The target is the bacterial 3-hydroxyacyl-[acyl-carrier-protein] dehydratase FabZ.

Target sequence: MTKKIEDLIPHRAPFLFVDEIISYTTDTIIGLKTFTEKDAWLQGSFTDFNFVPGTILIEAMAQCGGAGIKLLGIADGVFGLVSLDNVEFFGGVEFNKLVKFVVKNIRTSEKIIKQSGEAFDEDKLIMKGEWMCVKLQ

Starting minibinder: SKSFKFNIRFIGYSENSSLIALVKAFMIEIENGMFGYSPKAIIKFLKQMLKIVEEQLKKTPKSQKIIRAQLREAIRALKNLIRKYEKQ

Predicted starting complex, target first:
């Protein structure tokens, strides 16, 4: 059984921002991403951005959460985002740095997924947030 | 040392909600200015977002009126913001 990200979530280039899920439990999902000039969403000029856009970090963190939910077998199907709550940025992360996403499962069921997450550059917390998604018909 | 914080909540949600949230979050991010992105970088990113949202509107069934209205609102906001930064 392969653990390719493409088998876990429907996102595809240029909107796929997870390299790997390295750990998943019922409580915690850990994912990794290194943003490089090869990321198609950011193609054009890598030198035009001093930091990875925060909005891209939010999406990457949520994708890690979704991939982990799929690995755990808790839910399947198409989900719609209902809210982003308490999203907070403390600093930026440069390209070519490994970003670690630590996602906590707050509420998980077949129809409702609520998660929170933190993003790290080594030991430095760069952002956190919470989100809720519901299964669509 | 300084941080900024925000919330985004949808009344009408769909598979397009994350795309709209990305647009809204980026607009909040550049308005705050914490990361000091260059106008050139901002314009490029906004234009890429606009392209993606316009494509998504074309793919969204006309029966989904609330989501289509949200996508059109995002398109309008993106175009206005691009014009703002291009006038600098």
């Amino acid at each position: 059984m392969t653990k390719k990200i493409e088998d876990l979530i429907p996102h595809r280039a240029p909107f796929l921002f997870v390299d790997e899920i390295i750990s998943y439990t019922t409580d915690t999902i850990i994912g990794l991403k290194t943003f490089t000039e090869k990321d198609a969403w950011l193609q054009g000029s890598f030198t035009d951005f001093n930091f990875v856009p925060g909005t891209i970090l939010i999406e990457a963190m949520a994708q890690c959460g979704g991939a982990g939910i799929k690995l755990l077998g808790i839910a399947d199907g198409v989900f719609g985002l209902v809210s982003l709550d308490n999203v907070e940025f403390f600093g930026g992360v440069e390209f070519n740095k490994l970003v670690k996403f630590v996602v906590k499962n707050i509420r998980t069921s077949e129809k409702i997924i609520k998660q929170s997450g933190e993003a790290f550059d080594e030991d430095k917390l760069i952002m956190k947030g919470e989100w809720m998604c519901v299964k669509l018909q | 040392s300084k941080s900024f914080k925000f919330n985004i909540r949808f009344i009408g949600y769909s598979e397009n909600s994350s795309l709209i949230a990305l647009v809204k979050a980026f607009m909040i991010e550049i308005e705050n200015g914490m990361f000091g992105y260059s106008p050139k970088a901002i314009i490029k990113f906004l234009k890429q977002m606009l392209k993606i949202v316009e494509e998504q509107l074309k793919k969204t069934p006309k029966s989904q009126k609330i989501i289509r209205a949200q996508l059109r609102e995002a398109i309008r906001a993106l175009k206005n913001l691009i014009r703002k930064y291009e006038k600098q």

All structures and changes in binding described here come from computation, not measurement.

## Variant 1

Once L22F+F35Y+Y37E is introduced, the design is predicted to bind far more weakly than the starting sequence, our first template. In helix 1, binder Phe22 reaches target Trp41 but leaves Glu59. In the following loop, Tyr35 loses packing against target Phe89 and Gly91, while Glu37 trades packing on target Phe51 for hydrogen bonds to the backbone. These polar contacts may not repay the lost aromatic packing.

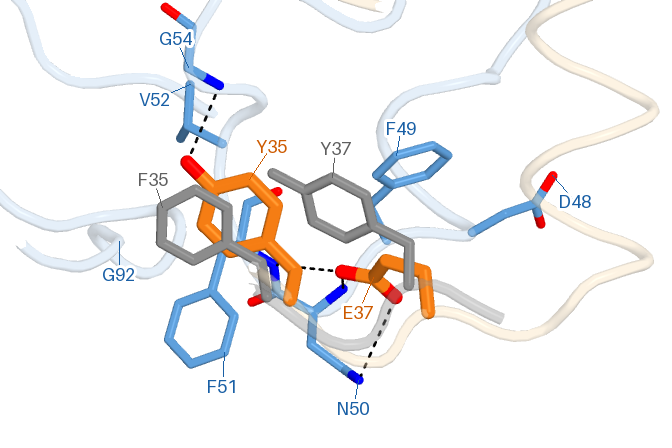
F35Y+Y37E near target Phe49, Phe51 and Gly54, with old side chains gray, new ones orange and target residues blue. These views use one predicted model apiece and draw its polar contacts as dashes; some don't hold up in repeat predictions, and the text doesn't count them.

## Variant 2

Following Y13F+S38G+A41M, the modelled complex is much less stable. The binder's loop residue Phe13 keeps the tyrosine's contacts with target Val82, Val134 and Leu136. In helix 2, Met41 loses alanine's contact with target Asp48, and Gly38 may loosen the preceding loop, but the contacts hardly explain so large a loss.

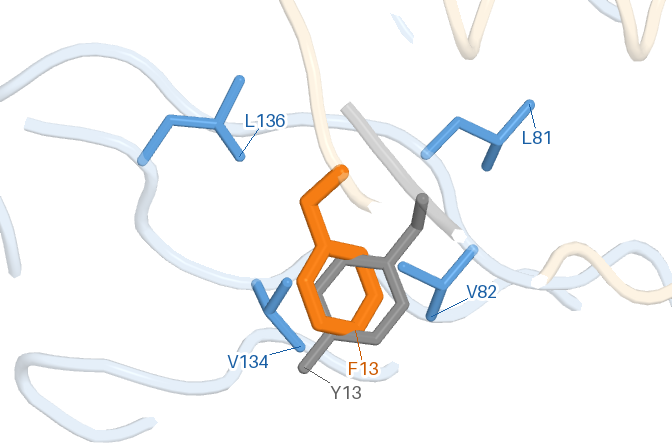
Y13F beside target Val82, Val134 and Leu136.

## Variant 3

With M34V+Y37S, predicted binding deteriorates sharply relative to the template. Binder loop residues Met34 and Tyr37 normally cover target Phe89 and Phe90, and Phe49 and Phe51, respectively. Shorter side chains probably leave these rings exposed, although the variant cannot be placed reliably.

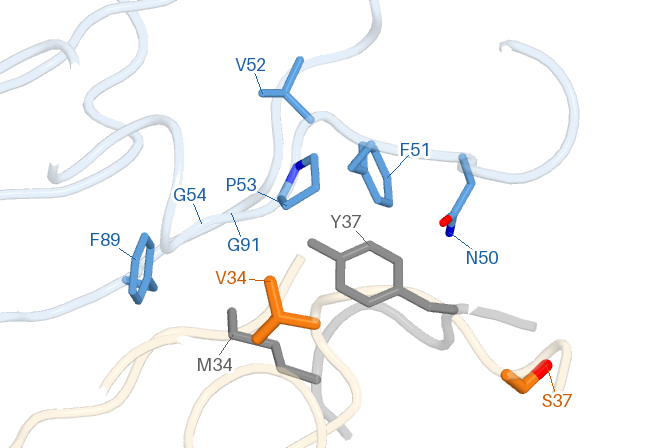
M34V+Y37S laid onto the template's pose, near target Phe51 and Phe89.

## Variant 4

Given R9Y+L22N+F35L, binding is expected to be greatly diminished. No dependable pose emerges, so only the old contacts offer clues. Tyrosine cannot replace the salt bridge from binder strand residue Arg9 to target Asp85, Asn22 puts a polar group where leucine meets target Phe15, and Leu35 removes a ring lying against target Phe51 and Phe89.

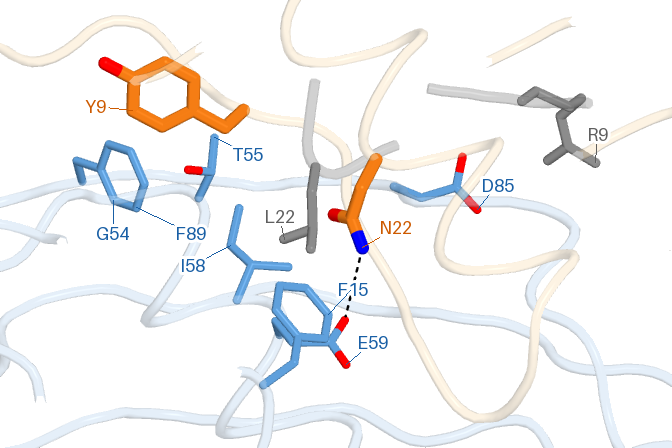
R9Y+L22N with target Phe15, Thr55, Glu59 and Asp85.

## Variant 5

For A21E+E29D+A41E, the computed verdict is a heavy loss, and the new geometry is uncertain. In helix 1, binder Glu29 hydrogen-bonds to the backbone of target Gly54 and Thr55, which the shorter aspartate may not reach. The new glutamates could also bring unwelcome charge near target Leu81 and Asp48.

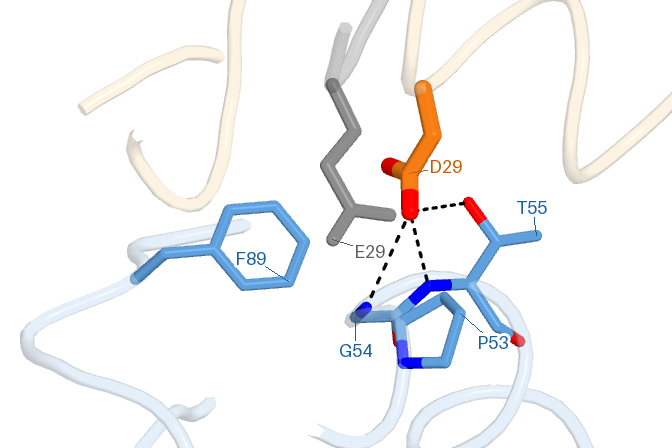
E29D beside target Gly54 and Thr55.

## Variant 6

F4M+Y13K seems to diminish predicted affinity. In the binder's first strand, Met4 preserves both the backbone hydrogen bond and the packing with target Phe89. Lys13 makes no lasting contact, plausibly because its charge is ill suited to target Val82, Val134 and Leu136.

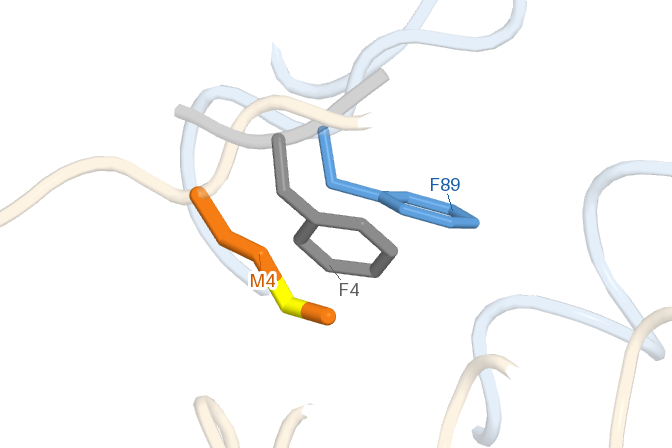
F4M against target Phe89.

## Variant 7

Once L22M+F26S+Y37L is in place, the design becomes a much weaker binder in the prediction. Binder Met22 loses target Phe15, its helix 1 neighbour Ser26 hydrogen-bonds to target Thr55 but loses Pro53, and Leu37 loses target Phe51. Reduced nonpolar coverage is a likely cause.

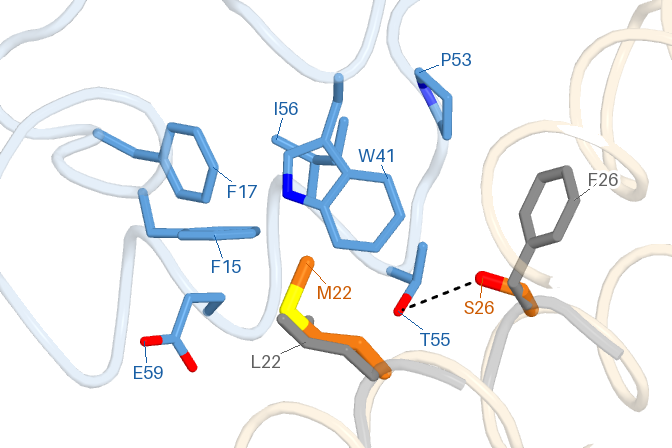
L22M+F26S near target Phe15, Pro53 and Thr55.

## Variant 8

Following A25E+M34N, the complex is computed to be far less stable, with no trustworthy arrangement. Binder Ala25, in helix 1, only grazes target Thr55 and Ile58, so glutamate may force a charge into a confined space. Asn34 is probably a poor substitute for methionine against target Phe89 and Phe90.

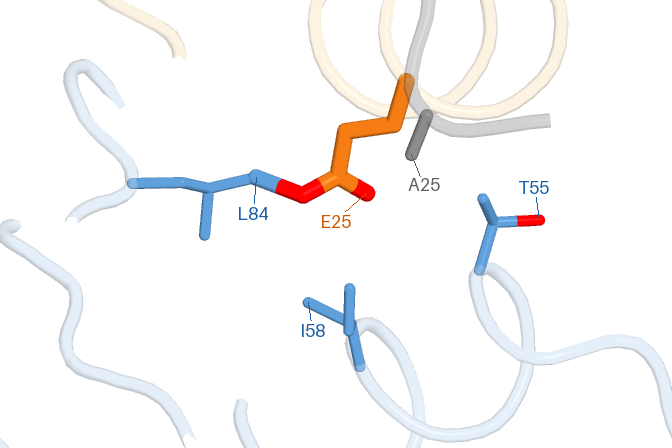
A25E near target Thr55, Ile58 and Leu84.

## Variant 9

Relative to the template, Y13M+S17P+F45L makes modelled binding deteriorate severely, leaving the pose unresolved. Proline removes the hydroxyl of binder Ser17, a residue that hydrogen-bonds to the backbone of target Leu81. Positions 13 and 45 both lose aromatic rings, the latter from a helix 2 site against target Trp41, Phe49, Pro53, Thr55 and Ile56.

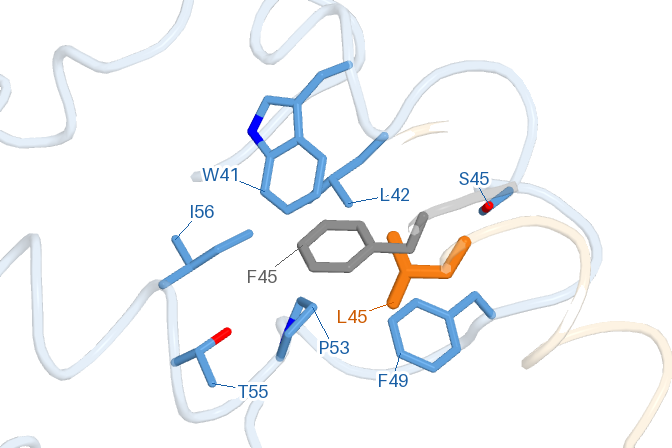
F45L among target Trp41, Phe49, Pro53 and Ile56.

## Variant 10

Given R9K+I52Y, binding is expected to be essentially unaltered. Binder Lys9 retains the salt bridge to target Asp85 but stops packing against Ser83. In helix 2, Tyr52 keeps target Trp41 and adds Pro14 and Phe15. The effects may be small or may cancel, and the starting design remains the template.

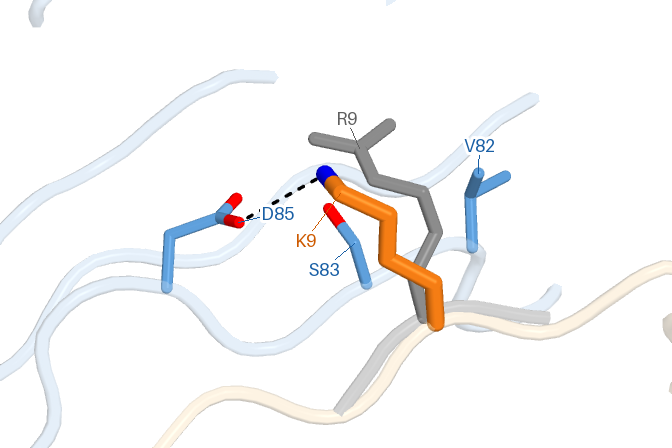
R9K beside target Ser83 and Asp85.

## Variant 11

For F10L+S18R+Q48W, the predicted verdict is a gain. In the binder's second strand, Leu10 keeps its backbone hydrogen bond with target Val82 and now packs against that residue as well as Leu81. In helix 1, where serine scarcely reaches the target, Arg18 forms a salt bridge with target Glu59, hydrogen-bonds to His11 and lies against Ala62 and Leu81. In helix 2, Trp48 turns a glancing contact into packing with target Phe15, Trp41 and Ile56.

A long cation beside an acid and a broad ring beside nonpolar residues both make chemical sense, but no single mutation can be credited. All three enter the new template.

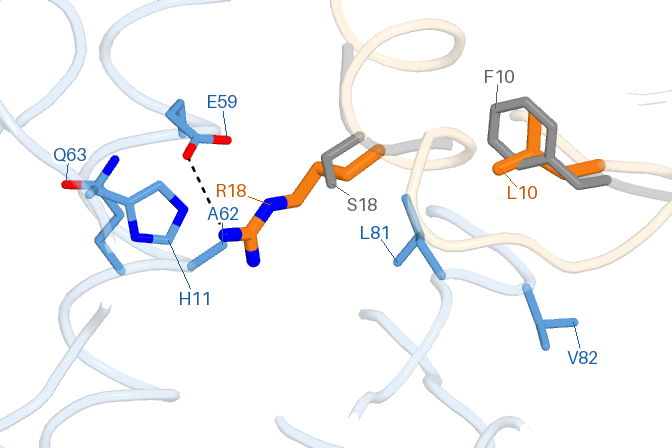
F10L+S18R with target His11, Glu59, Leu81 and Val82.

## Variant 12

A25E+F26V appears to cut predicted affinity sharply, and no convincing pose is found. Binder Glu25 again risks burying charge near target Ile58. Val26 offers less surface than phenylalanine to target Pro53 and Thr55, and its branching may also unsettle the helix.

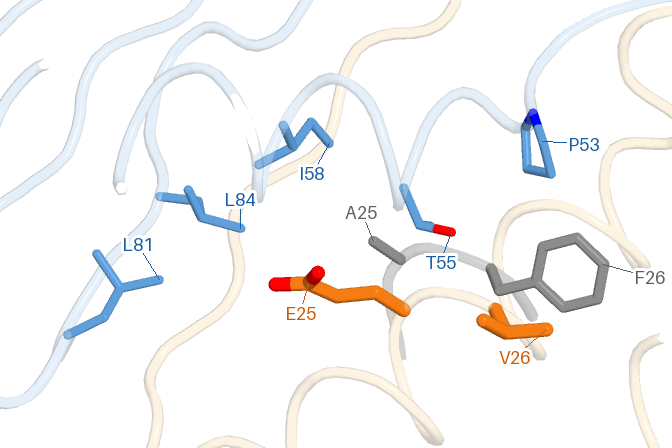
A25E+F26V near target Pro53, Thr55 and Ile58.

## Variant 13

Once F6Y+A25R is introduced, predicted binding becomes far weaker. In the binder's first strand, Tyr6 keeps its contacts with target Val87 and Phe89, while Arg25 gains hydrogen bonds to target Thr55 and a salt bridge with Glu59. However, binder Arg18 stops packing against target Glu59 and Ala62, and binder Phe4 against target Phe89. Crowding or burial of polar groups may outweigh the added bonds.

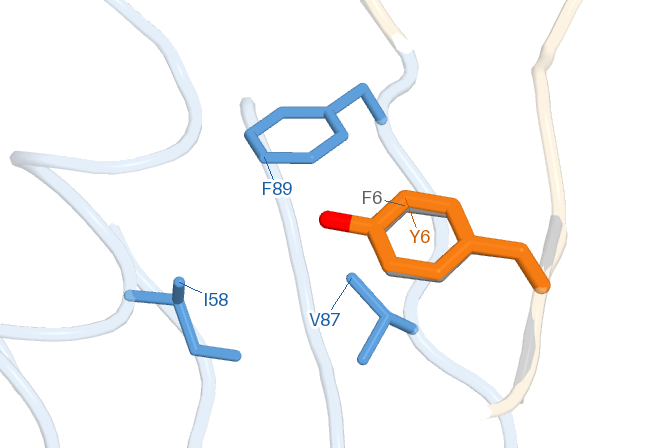
F6Y beside target Ile58, Val87 and Phe89.

## Variant 14

Following L10P+F35I, the modelled complex is less stable. Binder Pro10 has no amide hydrogen and loses the backbone pairing with target Val82. Ile35 keeps target Phe51 but gives up Asn50, Phe89, Gly91 and Gly92. Either change could account for the decline.

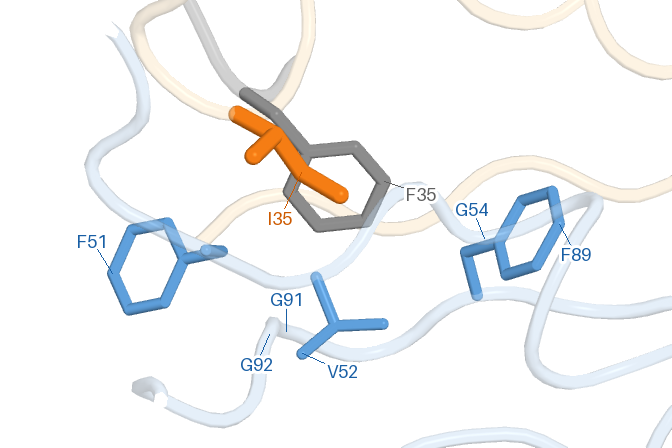
F35I near target Phe51, Phe89 and Gly92.

## Variant 15

With F4Y+W48N, computed binding persists about unchanged, so the template stays. Binder Tyr4 engages target Phe89 as phenylalanine does. Asn48 gives up packing with target Phe15, Trp41 and Ile56, suggesting that binder Trp48 is dispensable, unless Tyr4 compensates.

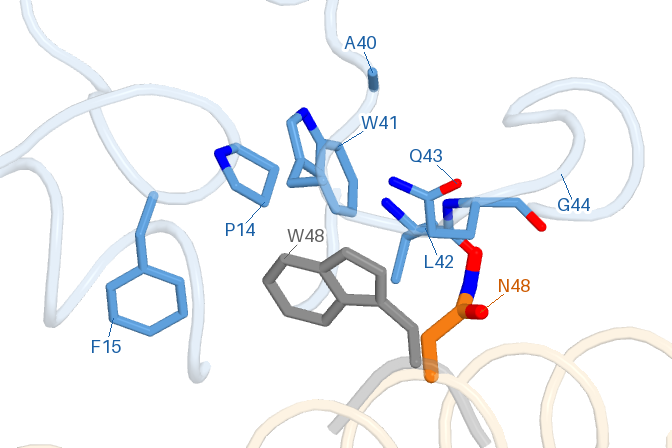
W48N near target Phe15, Trp41 and Gln43.

## Variant 16

Given F4Y+Y13A, improved binding is expected. Binder Tyr4 again preserves the contacts with target Phe89, while Ala13 leaves target Val82 and Val134 and rests against Gly80. A small side chain may let the loop settle more comfortably, but the contacts do not clearly explain the gain, and neither mutation is tested alone. Both join the template.

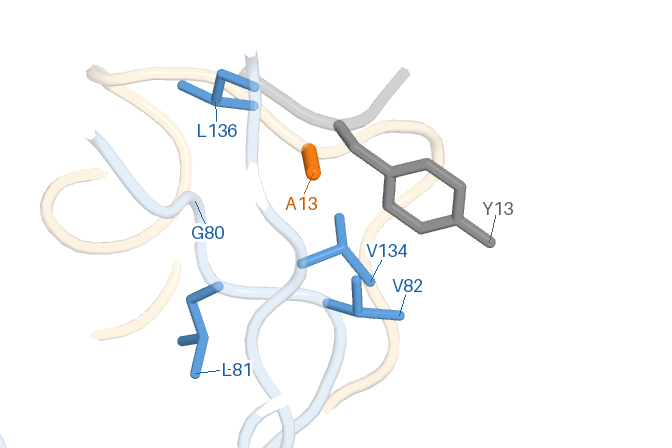
Y13A near target Gly80, Val82 and Val134.

## Variant 17

For K2N+F6A+A25L, the computed verdict is a large loss. Binder position 2 stays peripheral, and Leu25 gains packing with target Thr55 and Ile58. Ala6 keeps its backbone hydrogen bond but no longer packs against target Val87 and Phe89, and binder Ser3 loses target Glu88. Removing the ring may loosen this whole stretch.

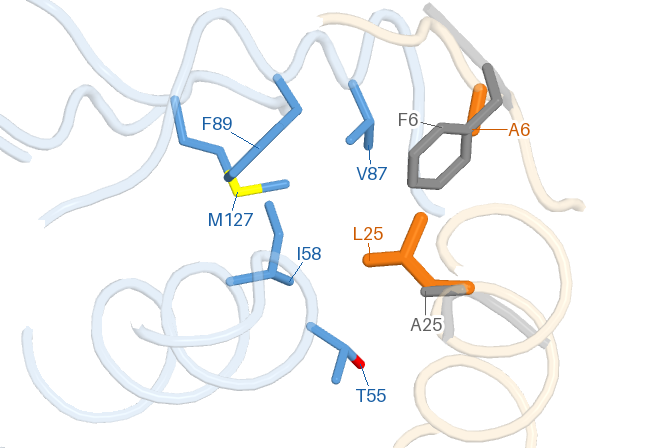
F6A+A25L with target Thr55, Ile58, Val87 and Phe89.

## Variant 18

R9K+F45L seems to lower modelled affinity. This time binder Lys9 loses the salt bridge to target Asp85, and Leu45 keeps target Trp41, Phe49 and Pro53 but falls short of Thr55 and Ile56. The tolerance of R9K in variant 10 points toward F45L, though the lost salt bridge may contribute.

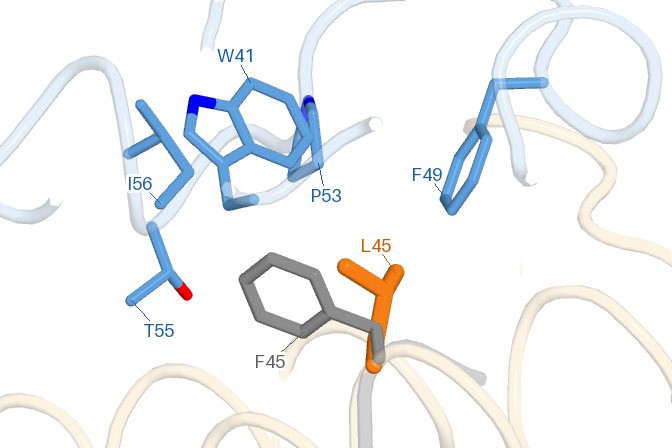
F45L with target Trp41, Phe49, Thr55 and Ile56.

## What the predictions favor

The best design carries F4Y+F10L+Y13A+S18R+Q48W, from variants 11 and 16. It is predicted to bind far better than the start, with a confidently modelled interface.

Final sequence: SKSYKFNIRLIGASENSRLIALVKAFMIEIENGMFGYSPKAIIKFLKWMLKIVEEQLKKTPKSQKIIRAQLREAIRALKNLIRKYEKQ

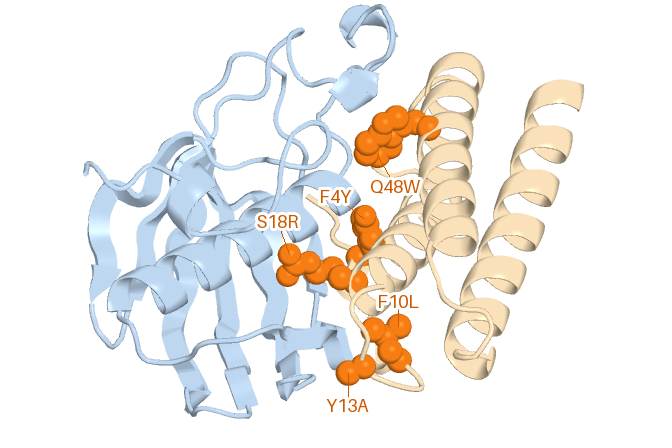
The final complex, with the target pale blue, the binder pale orange and the mutated side chains as orange spheres.

The predictions favor a binder whose residues 4, 6, 8 and 10 pair backbone to backbone with target Phe89, Val87, Leu84 and Val82. The preferred design has an aromatic ring at 4, phenylalanine at 6, leucine at 10, a small residue at 13 and a cation at 9 facing target Asp85. From helix 1, it reaches target Glu59 and His11 with Arg18, and the backbone of target Gly54 and Thr55 with Glu29.

Large nonpolar or aromatic side chains appear preferred at binder positions 22, 26, 34, 35, 37 and 45, covering a target surface that includes Phe15, Trp41, Phe49, Phe51, Thr55 and Phe89. Binder positions 48 and 52 look more permissive. Because every variant combines mutations, these preferences are inferences, but the predictions argue against shrinking that nonpolar cover or making it polar, against proline at binder positions 10 and 17, and against bulk or charge in place of binder Ala25.